# Side-chain changes in a minibinder against a bacterial sugar kinase

The target was 3-deoxy-D-manno-octulosonic acid kinase from Halomonadaceae. Every effect reported here rests on a structure prediction model's assessment of the interface, so structures and outcomes alike were computed, not measured.

Target sequence: MRILESQSANAHILYDATALCGPVTPELFTRAYWQDREAIVGEAPGRGASVFFDPGDHASETTEDGWVLRPYRRGGMVARVSQQRYVWCGSARTRAAREFRLTVALREKGLSVPQPIGACVWHTGLFYEGALITVRIPGAQTLADCIESSEDLPYTSLRAVGALIRKAHELGLDHVDLNARNLLLDRDGKPWIIDLDRCRIRNGHHWQARNMERLERSLTRFAPSRATGLMHEIRQGYLKPTP

Starting binder sequence: STRERNIRLVLALMEEFGADGDDLDDAVDEFFDLREASGLSVSASDVDYDDFFAFLRRYFARR

A model of the two together, with the target as the first chain:
């Protein structure tokens, strides 16, 4: 990966210059741009709905399922000054920029997170908005969807999820919103971690149990009668020594 | 300037309640979510900053 920055009037872009071709402009990080090109192939439901699109000639490599645009709507552009005055936080402290850089760092360390293409941050007054683009994982479903659609989710897939979380914890990733919607299984049963918003690298290990407890609560909400068994298999993969 | 005054007001509120930048980002997210749910504009340029400051005070006080 080769990460470059681009600045315009009130917009700041971080991107992988080996993956994103051509002129890099803030409009690439808008739904409207891809809609006008008739490139949108789907949308995920929910808050800050993800947009699935075919990047066409913007991508250096063709991917099976294209790219994902995740809009970030909000944030403040203000940081505390020690005694006297505020400072402009800059784009580096924004949620979109932080998630992009974290994703790059974890990907370089071999963690199964979506390939980061770029992030854009716009500022207006006291606020910023942003968007993140990643490569869409081929044939992937959230763990929540897999559980809802099948009573016989393979325990090997659940153990693979546990092993992935173990690797993330070994890298120091505190996933503050670890839940069944933020874990994917792809077509081949490979697990992926998504939505690194607010996540950070931490020292120590006391927070690791809280991540797992949050995941367990999530499983209980989606599949109350099966949650204990599902979580048992995930814990087996988490605790299993890797070869 | 007006922008400088508004920034000082945000920083003062954050200091009063011990809020950090992540707390501010959470508050901003909720503020715009509530505007959307109420049928108000979600454009940052349409925000009445007095409404925003009142919201921040309530939001930080709940924590």
């Amino acid at each position: 990966m080769r990460i470059l920055e681009s600045q315009s009037a009130n917009a700041h872009i971080l991107y992988d210059a080996t993956a994103l071709c051509g002129p890099v402009t803030p409009e690439l990080f808008t739904r409207a741009y891809w809609q006008d090109r008739e490139a949108i192939v789907g949308e995920a439901p929910g808050r800050g709905a993800s947009v699935f699109f075919d990047p066409g000639d913007h991508a250096s490599e063709t991917t099976e399922d294209g790219w994902v645009l995740r809009p970030y709507r909000r944030g403040g552009m203000v940081a505390r000054v020690s005694q006297q005055r505020y400072v402009w936080c800059g784009s580096a402290r924004t949620r979109a920029a932080r998630e992009f850089r974290l994703t790059v760092a974890l990907r370089e360390k071999g963690l199964s997170v979506p390939q980061p293409i770029g992030a854009c941050v716009w500022h207006t007054g006291l606020f910023y908005e942003g968007a993140l683009i990643t490569v869409r994982i081929p044939g992937a479903q959230t763990l929540a969807d897999c559980i809802e659609s099948s009573e016989d989710l393979p325990y090997t897939s659940l153990r693979a999820v546990g092993a992935l979380i173990r690797k993330a914890h070994e890298l120091g990733l505190d996933h503050v919103d670890l839940n069944a919607r933020n874990l994917l299984l792809d077509r081949d049963g490979k697990p992926w971690i998504i939505d690194l918003d607010r996540c950070r690298i931490r020292n120590g290990h006391h927070w690791q149990a809280r991540n797992m407890e949050r995941l367990e609560r999530s499983l209980t909400r989606f599949a109350p009668s099966r949650a204990t068994g599902l979580m048992h298999e995930i814990r087996q993969g988490y605790l299993k020594p890797t070869p | 300037s007006t922008r400088e005054r508004n920034i000082r007001l945000v920083l003062a509120l954050m200091e009063e309640f011990g809020a950090d930048g992540d707390d501010l980002d959470d508050a901003v997210d909720e503020f715009f979510d509530l505007r959307e749910a109420s049928g108000l504009s979600v454009s940052a340029s349409d925000v009445d900053y007095d409404d925003f400051f009142a919201f921040l005070r309530r939001y930080f006080a709940r924590r």

## The first two helices

The first mutant carried p.Arg3Leu/p.Asp29Glu/p.Asp33Tyr. In the starting binder, Arg3 on the first helix lay against target Trp88. On the second helix, Asp29 formed a salt bridge with target Arg95, and Asp33 formed one with target Arg47. The triple change was evaluated for its effect on binding to the target, and the predicted call was favorable, so it became the incumbent. Leu3 now lay against target Gly125 and Leu126. Glu29 kept the salt bridge with Arg95 and added contacts with target Arg74, including a hydrogen bond to its backbone. Tyr33 had no steady contact. The longer acid at 29 may have helped, but the three changes were not separated.

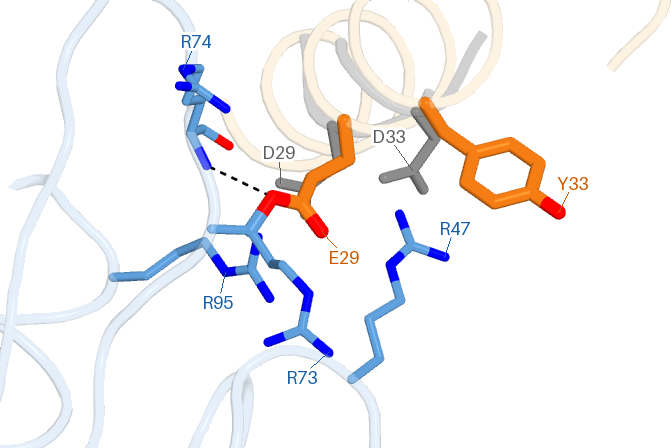
Close-up of p.Asp29Glu/p.Asp33Tyr near target Arg47, Arg73, Arg74 and Arg95, with the old side chains gray, the new ones orange and the target's residues blue. Dashes in these pictures mark polar contacts in a single prediction; only those that persist from model to model count as bonds in the text.

The next mutant tested p.Asp22Phe, also on the second helix. Asp22 made a salt bridge with target Arg98 and touched target Arg198. What the change did, basically, was leave predicted binding about as it was, and the incumbent stayed. The modelled pose shifted, and Phe22 lay against the same two arginines. An aromatic ring can pack against arginine side chains, which may have made up for the lost charge pairing.

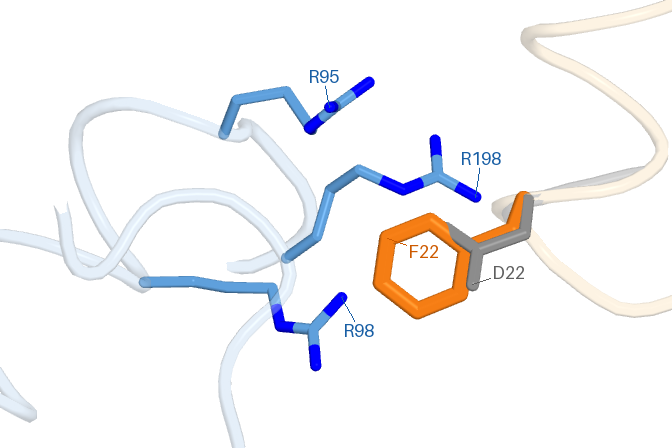
Close-up of p.Asp22Phe near target Arg95, Arg98 and Arg198, with the old binder laid onto the new pose.

## The surface around target Phe127

The mutant p.Phe32Glu/p.Val47Ile changed two residues that met target Phe127. Phe32, on the second helix, also covered target Arg74; Val47 sat in the loop before the third helix. The variant's predicted affinity for the target decreased by a large margin, and the changes were dropped. The model settled on no reliable placement, so the new contacts could not be read. A charged Glu in place of an aromatic ring beside Phe127 is the likelier cause, since Val to Ile is a mild change, but the pair was not split.

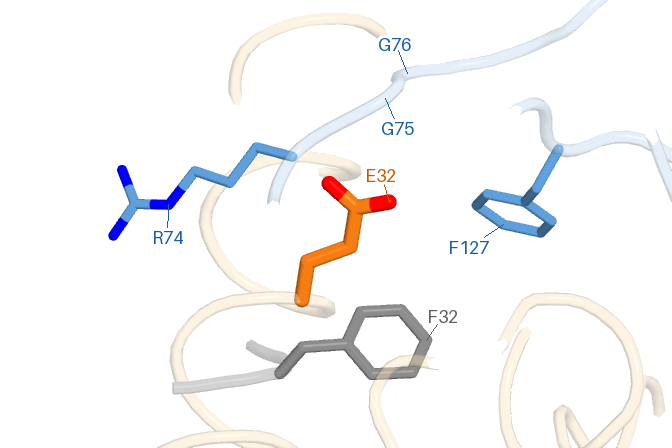
Close-up of p.Phe32Glu near target Arg74, Gly75, Gly76 and Phe127.

The next mutant combined p.Asp22His/p.Val28Asn/p.Phe32Tyr, all on the second helix. Asp22 paired with target Arg98, Val28 lay against target Arg74, Gly75 and Phe127, and Phe32 covered Arg74 and Phe127. With the incumbent as the baseline, the triple change was predicted to lower affinity for the target greatly, and it was not kept. Again no dependable pose emerged. All three changes altered charge or polarity, a plausible reason for the loss, but no one of them can be blamed.

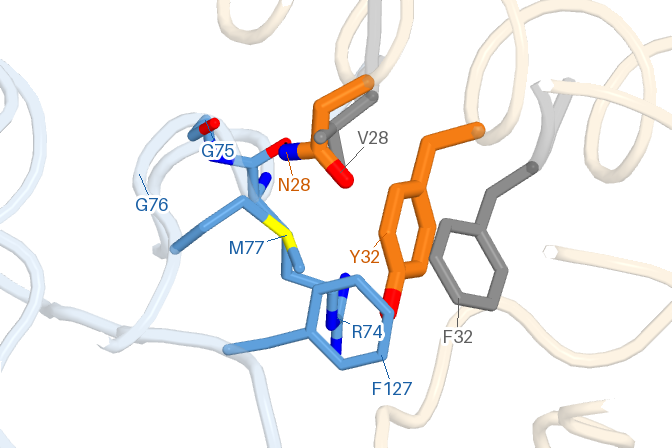
Close-up of p.Val28Asn/p.Phe32Tyr near target Arg74, Gly75, Gly76, Met77 and Phe127.

On the third helix, p.Tyr49Gln replaced a tyrosine that lay against target Leu126 and Phe127. The change was evaluated for its effect on binding to the target, and the predicted call was neutral; the incumbent stayed. Gln49 kept only marginal contact with the same two residues. The contacts alone do not explain why so little was lost.

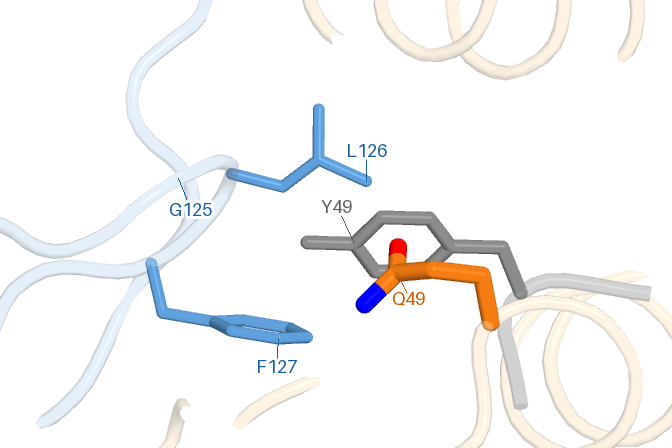
Close-up of p.Tyr49Gln near target Gly125, Leu126 and Phe127.

## The second helix and the neighboring loop

The mutant p.Glu29Met/p.Ala44Asp removed one acid and introduced another. Glu29 held target Arg95 by a salt bridge and Arg74 by a backbone hydrogen bond, while Ala44, in the loop, lay against target Thr124 and Phe127. What the pair did, basically, was reduce predicted binding, plainly though not drastically, and it was set aside. The new pose was too uncertain to interpret. Met29 cannot pair with an arginine, and Asp44 put a charge near Phe127; either could have contributed.

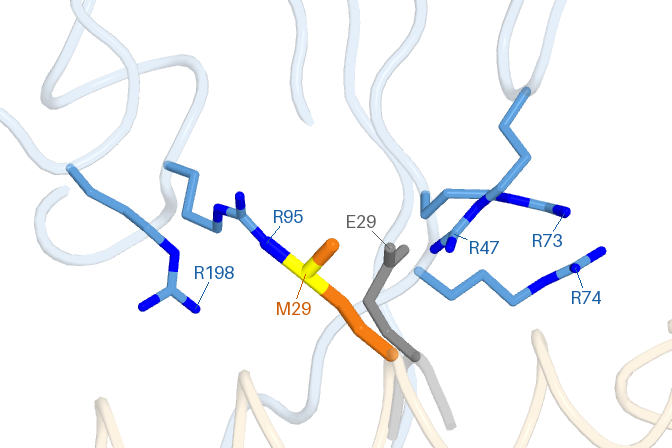
Close-up of p.Glu29Met near target Arg47, Arg73, Arg74, Arg95 and Arg198.

Next, p.Phe32Arg was tested alone, at the ring that covered target Arg74 and Phe127. The variant's predicted affinity for the target decreased greatly, and Phe32 was retained. No trustworthy placement was found for Arg32. A positive charge next to Arg74, with the aromatic ring gone, probably suited this site poorly.

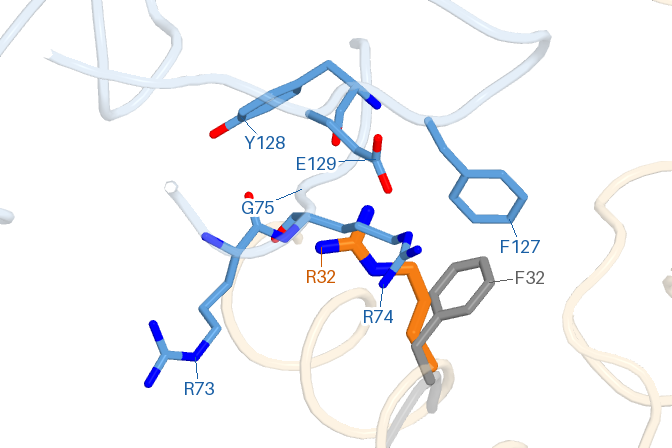
Close-up of p.Phe32Arg near target Arg73, Arg74, Gly75, Phe127, Tyr128 and Glu129, with the variant laid onto the earlier design's pose.

The mutant p.Tyr33Phe removed only a hydroxyl group, from a residue with no steady target contact. With the incumbent as the baseline, the change was predicted to keep affinity for the target about level, and Tyr33 stayed. Phe33 lay against target Arg47. The hydroxyl group appeared to matter little here.

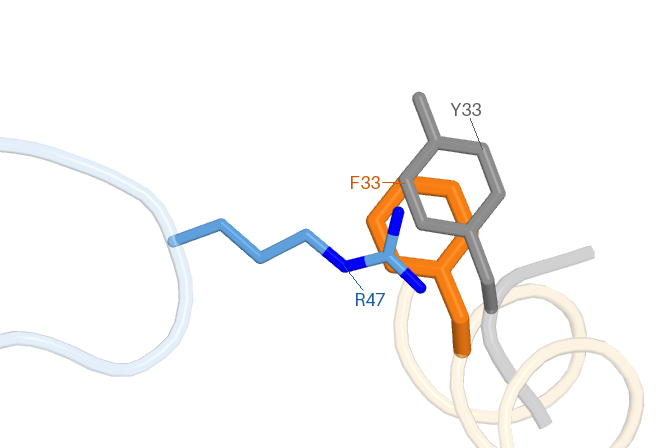
Close-up of p.Tyr33Phe near target Arg47.

## The first and third helices against the target

The mutant p.Glu4Phe/p.Phe52Gly changed both outer helices. Glu4, on the first, had no steady target contact; Phe52, on the third, lay against target Leu126 and Phe127. The pair was evaluated for its effect on binding to the target, and the predicted call was strongly unfavorable, so neither change was kept. No clear pose was obtained. Glycine has no side chain to replace the lost ring, which may account for much of the drop, although Phe4 was not tested apart from it.

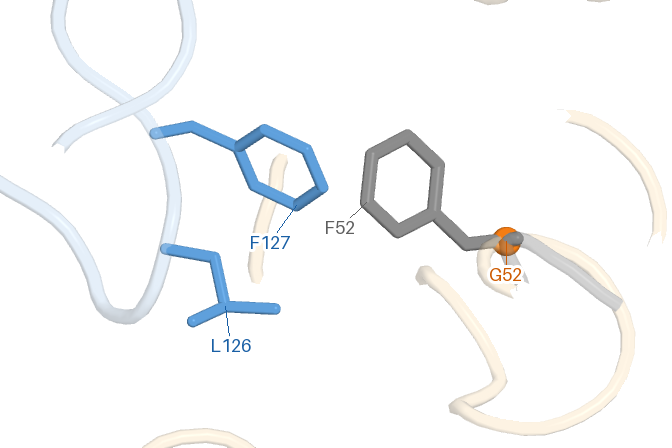
Close-up of p.Phe52Gly near target Leu126 and Phe127, with the variant laid onto the earlier design's pose.

The mutant p.Leu11Lys/p.Val28Thr/p.Phe32Tyr joined one change on the first helix to two on the second. Leu11 lay against target Val78, Val28 against Arg74, Gly75 and Phe127, and Phe32 against Arg74 and Phe127. What the triple change did, basically, was reduce predicted binding severely, and the incumbent stood. The model gave no firm placement. A charged Lys11 in place of a nonpolar contact is one plausible cause, but the data did not separate it from the others.

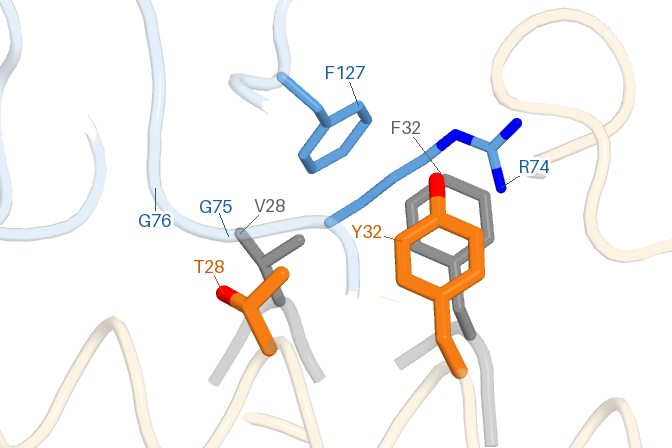
Close-up of p.Val28Thr/p.Phe32Tyr near target Arg74, Gly75, Gly76 and Phe127.

The change p.Val28Thr was then made alone, with the same starting contacts at target Arg74, Gly75 and Phe127. The variant's predicted affinity for the target was maintained, and Val28 stayed in the incumbent. Thr28 touched target Gly75, Gly76 and Phe127 and hydrogen-bonded to the backbone of Gly76, while binder Asp25 and Ala44 each lost a contact. Threonine is close to valine in size, which fits the small effect, and the gains and losses may have cancelled.

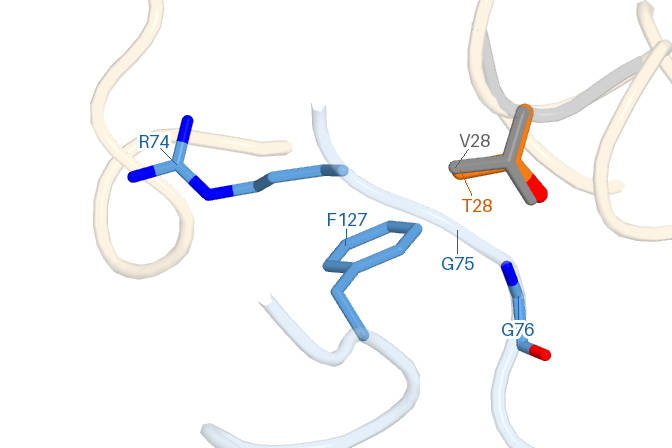
Close-up of p.Val28Thr near target Arg74, Gly75, Gly76 and Phe127.

The mutant p.Tyr33Trp returned to the second-helix residue that lacked a steady target contact. With the incumbent as the baseline, the change was predicted to hold affinity for the target about where it was, so Tyr33 remained. Trp33 lay against target Arg47, as Phe33 had. The extra aromatic surface apparently added little at this position.

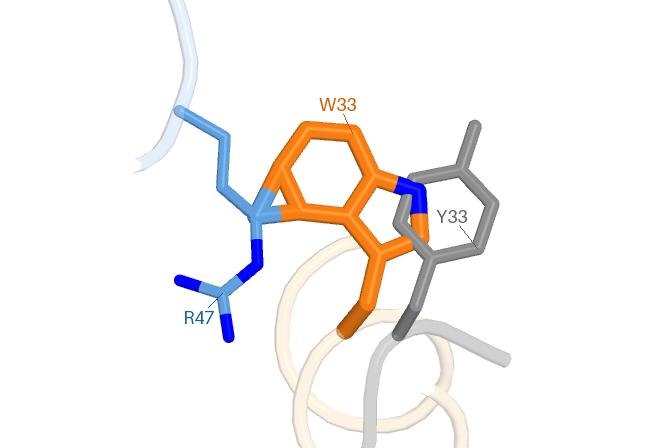
Close-up of p.Tyr33Trp near target Arg47.

## The first helix beside target Leu126

The mutant p.Asn6Ala/p.Ile7Arg changed two neighbors that both lay against target Leu126. The pair was evaluated for its effect on binding to the target, and the predicted call was strongly favorable; both changes entered the incumbent. The pose shifted. Ala6 barely met Leu126, whereas Arg7 lay against target Trp88 and hydrogen-bonded to its backbone. Elsewhere, binder Asp25 gained a salt bridge with target Arg95. Arginine can both pack against an aromatic ring and hydrogen-bond, which may explain part of the gain, though the two changes were not separated.

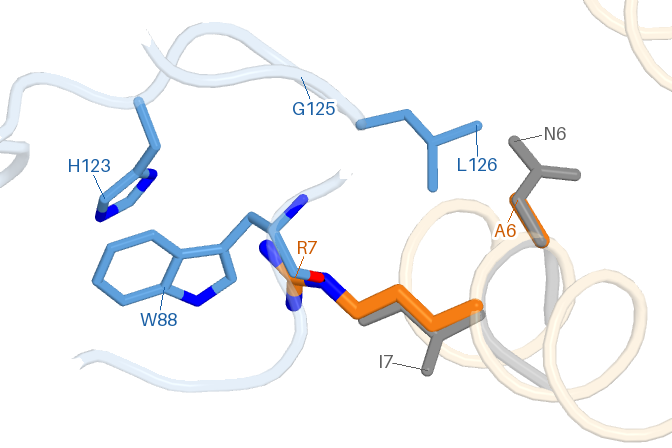
Close-up of p.Asn6Ala/p.Ile7Arg near target Trp88, His123, Gly125 and Leu126, with the old binder laid onto the new pose.

The next mutant, p.Arg7Ile/p.Val28Thr/p.Glu29Gln, reversed one of those changes and altered two second-helix residues. Arg7 held target Trp88, Val28 met target Tyr86 and Phe127, and Glu29 formed salt bridges with target Arg95 and Arg198 as well as a hydrogen bond to Tyr86. What the triple change did, basically, was reduce predicted binding, by a plain margin, and it was rejected. Ile7 moved to target Tyr86 and Leu126, Thr28 touched Gly75 and Phe127, and Gln29 kept only a hydrogen bond to Arg95. Losing the charge at 29 and the Trp88 contact at 7 both fit the drop, but their shares are unknown.

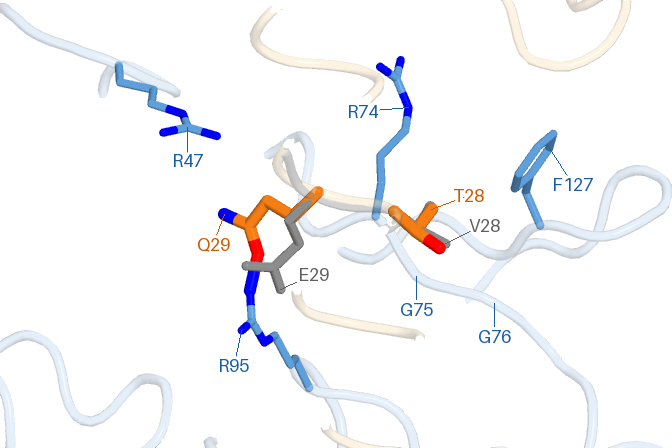
Close-up of p.Val28Thr/p.Glu29Gln near target Arg47, Arg74, Gly75, Gly76, Arg95 and Phe127, with the old binder laid onto the new pose.

## The second helix and the loop after it

The mutant p.Gly21Leu added a side chain at the start of the second helix, where Gly21 had no steady target contact. The variant's predicted affinity for the target increased plainly, and Leu21 joined the incumbent. It lay against target Arg93. The added nonpolar surface probably helped by covering part of that side chain.

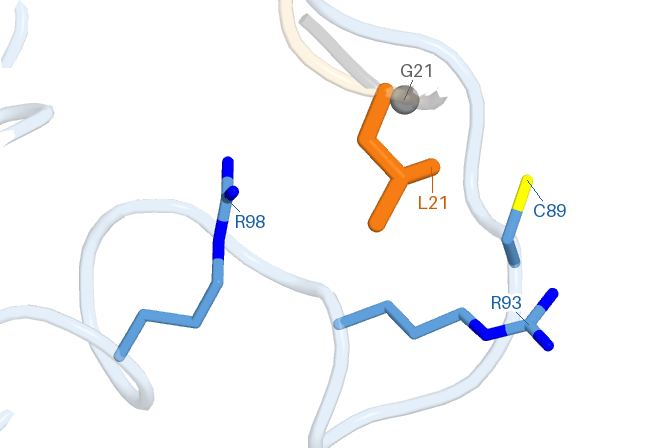
Close-up of p.Gly21Leu near target Cys89, Arg93 and Arg98.

In the loop, p.Val42Thr altered a residue whose own backbone hydrogen-bonded to target Arg85. With the incumbent as the baseline, the change was predicted to keep affinity for the target roughly unchanged, and Val42 stayed. The backbone hydrogen bond persisted, as might be expected when only the side chain changes.

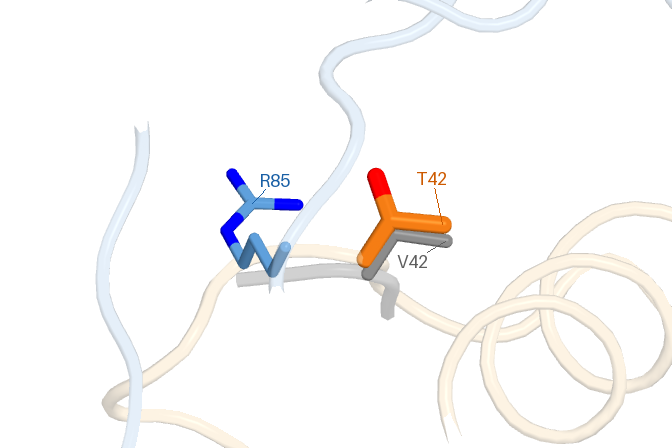
Close-up of p.Val42Thr near target Arg85.

The mutant p.Val28Thr was tested again, now alongside Arg7 and Leu21. Val28 lay against target Tyr86 and Phe127. The change was evaluated for its effect on binding to the target, and the predicted call was favorable, by a plain margin; Thr28 was carried forward. It touched the same two residues. Leu21 gained target Cys89, while Arg7 lost its hydrogen bond to the Trp88 backbone. These contacts do not clearly explain the gain.

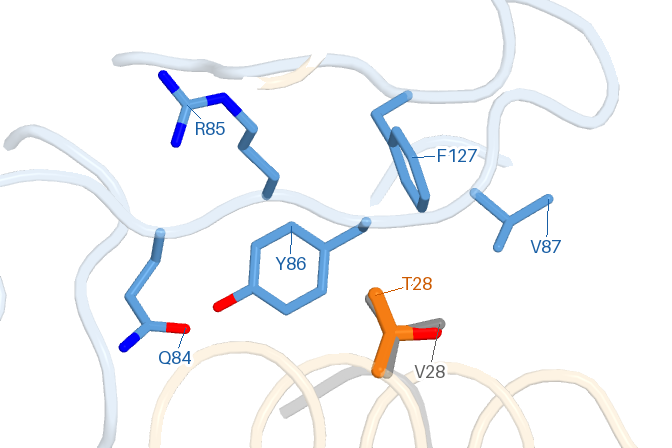
Close-up of p.Val28Thr near target Gln84, Arg85, Tyr86, Val87 and Phe127.

This last mutant was the overall best design, and it was predicted to bind far better than the starting binder. It carried p.Arg3Leu/p.Asn6Ala/p.Ile7Arg/p.Gly21Leu/p.Val28Thr/p.Asp29Glu/p.Asp33Tyr.

Final binder sequence: STLERARRLVLALMEEFGADLDDLDDATEEFFYLREASGLSVSASDVDYDDFFAFLRRYFARR

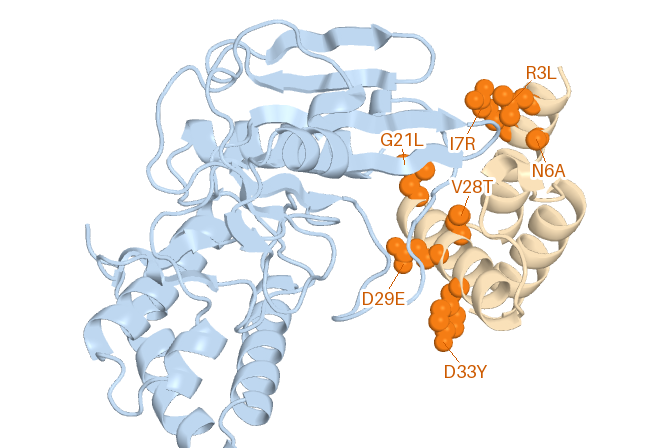
The whole final complex, with the target pale blue, the binder pale orange and the side chains that differ from the start shown as orange spheres.

## What this target wants from a binder

The predictions favored an aromatic, nonpolar center facing target Leu126 and Phe127. Binder position 32 called for Phe: Arg alone was strongly unfavorable, and Glu and Tyr appeared only in combinations that fared as badly. Phe52 also seemed worth keeping, though its loss was tested only together with another change. Position 49 was more forgiving, since Gln was tolerated.

Around this center, the target offered arginines that suited acids. Glu29 was favored for pairing with target Arg95 and Arg198; both mutants that removed its charge fared worse, though each carried other changes. Binder Asp25 and Asp26 were never varied, but in the final model they paired with target Arg98 and Arg198. Asp22 also paired with Arg98, yet Phe was tolerated there.

At the edges, Leu21 gave useful nonpolar cover over target Arg93, and Arg7 suited target Trp88, though it was never tested alone. Position 28 accepted Val or Thr, with Thr better only in the later background. Position 33 accepted Tyr, Phe or Trp about equally.

The predictions advise against placing charge at position 32 or stripping away the aromatic side chains near Phe127. More tentatively, they also speak against Lys at 11, Asp at 44 and the loss of the acid at 29.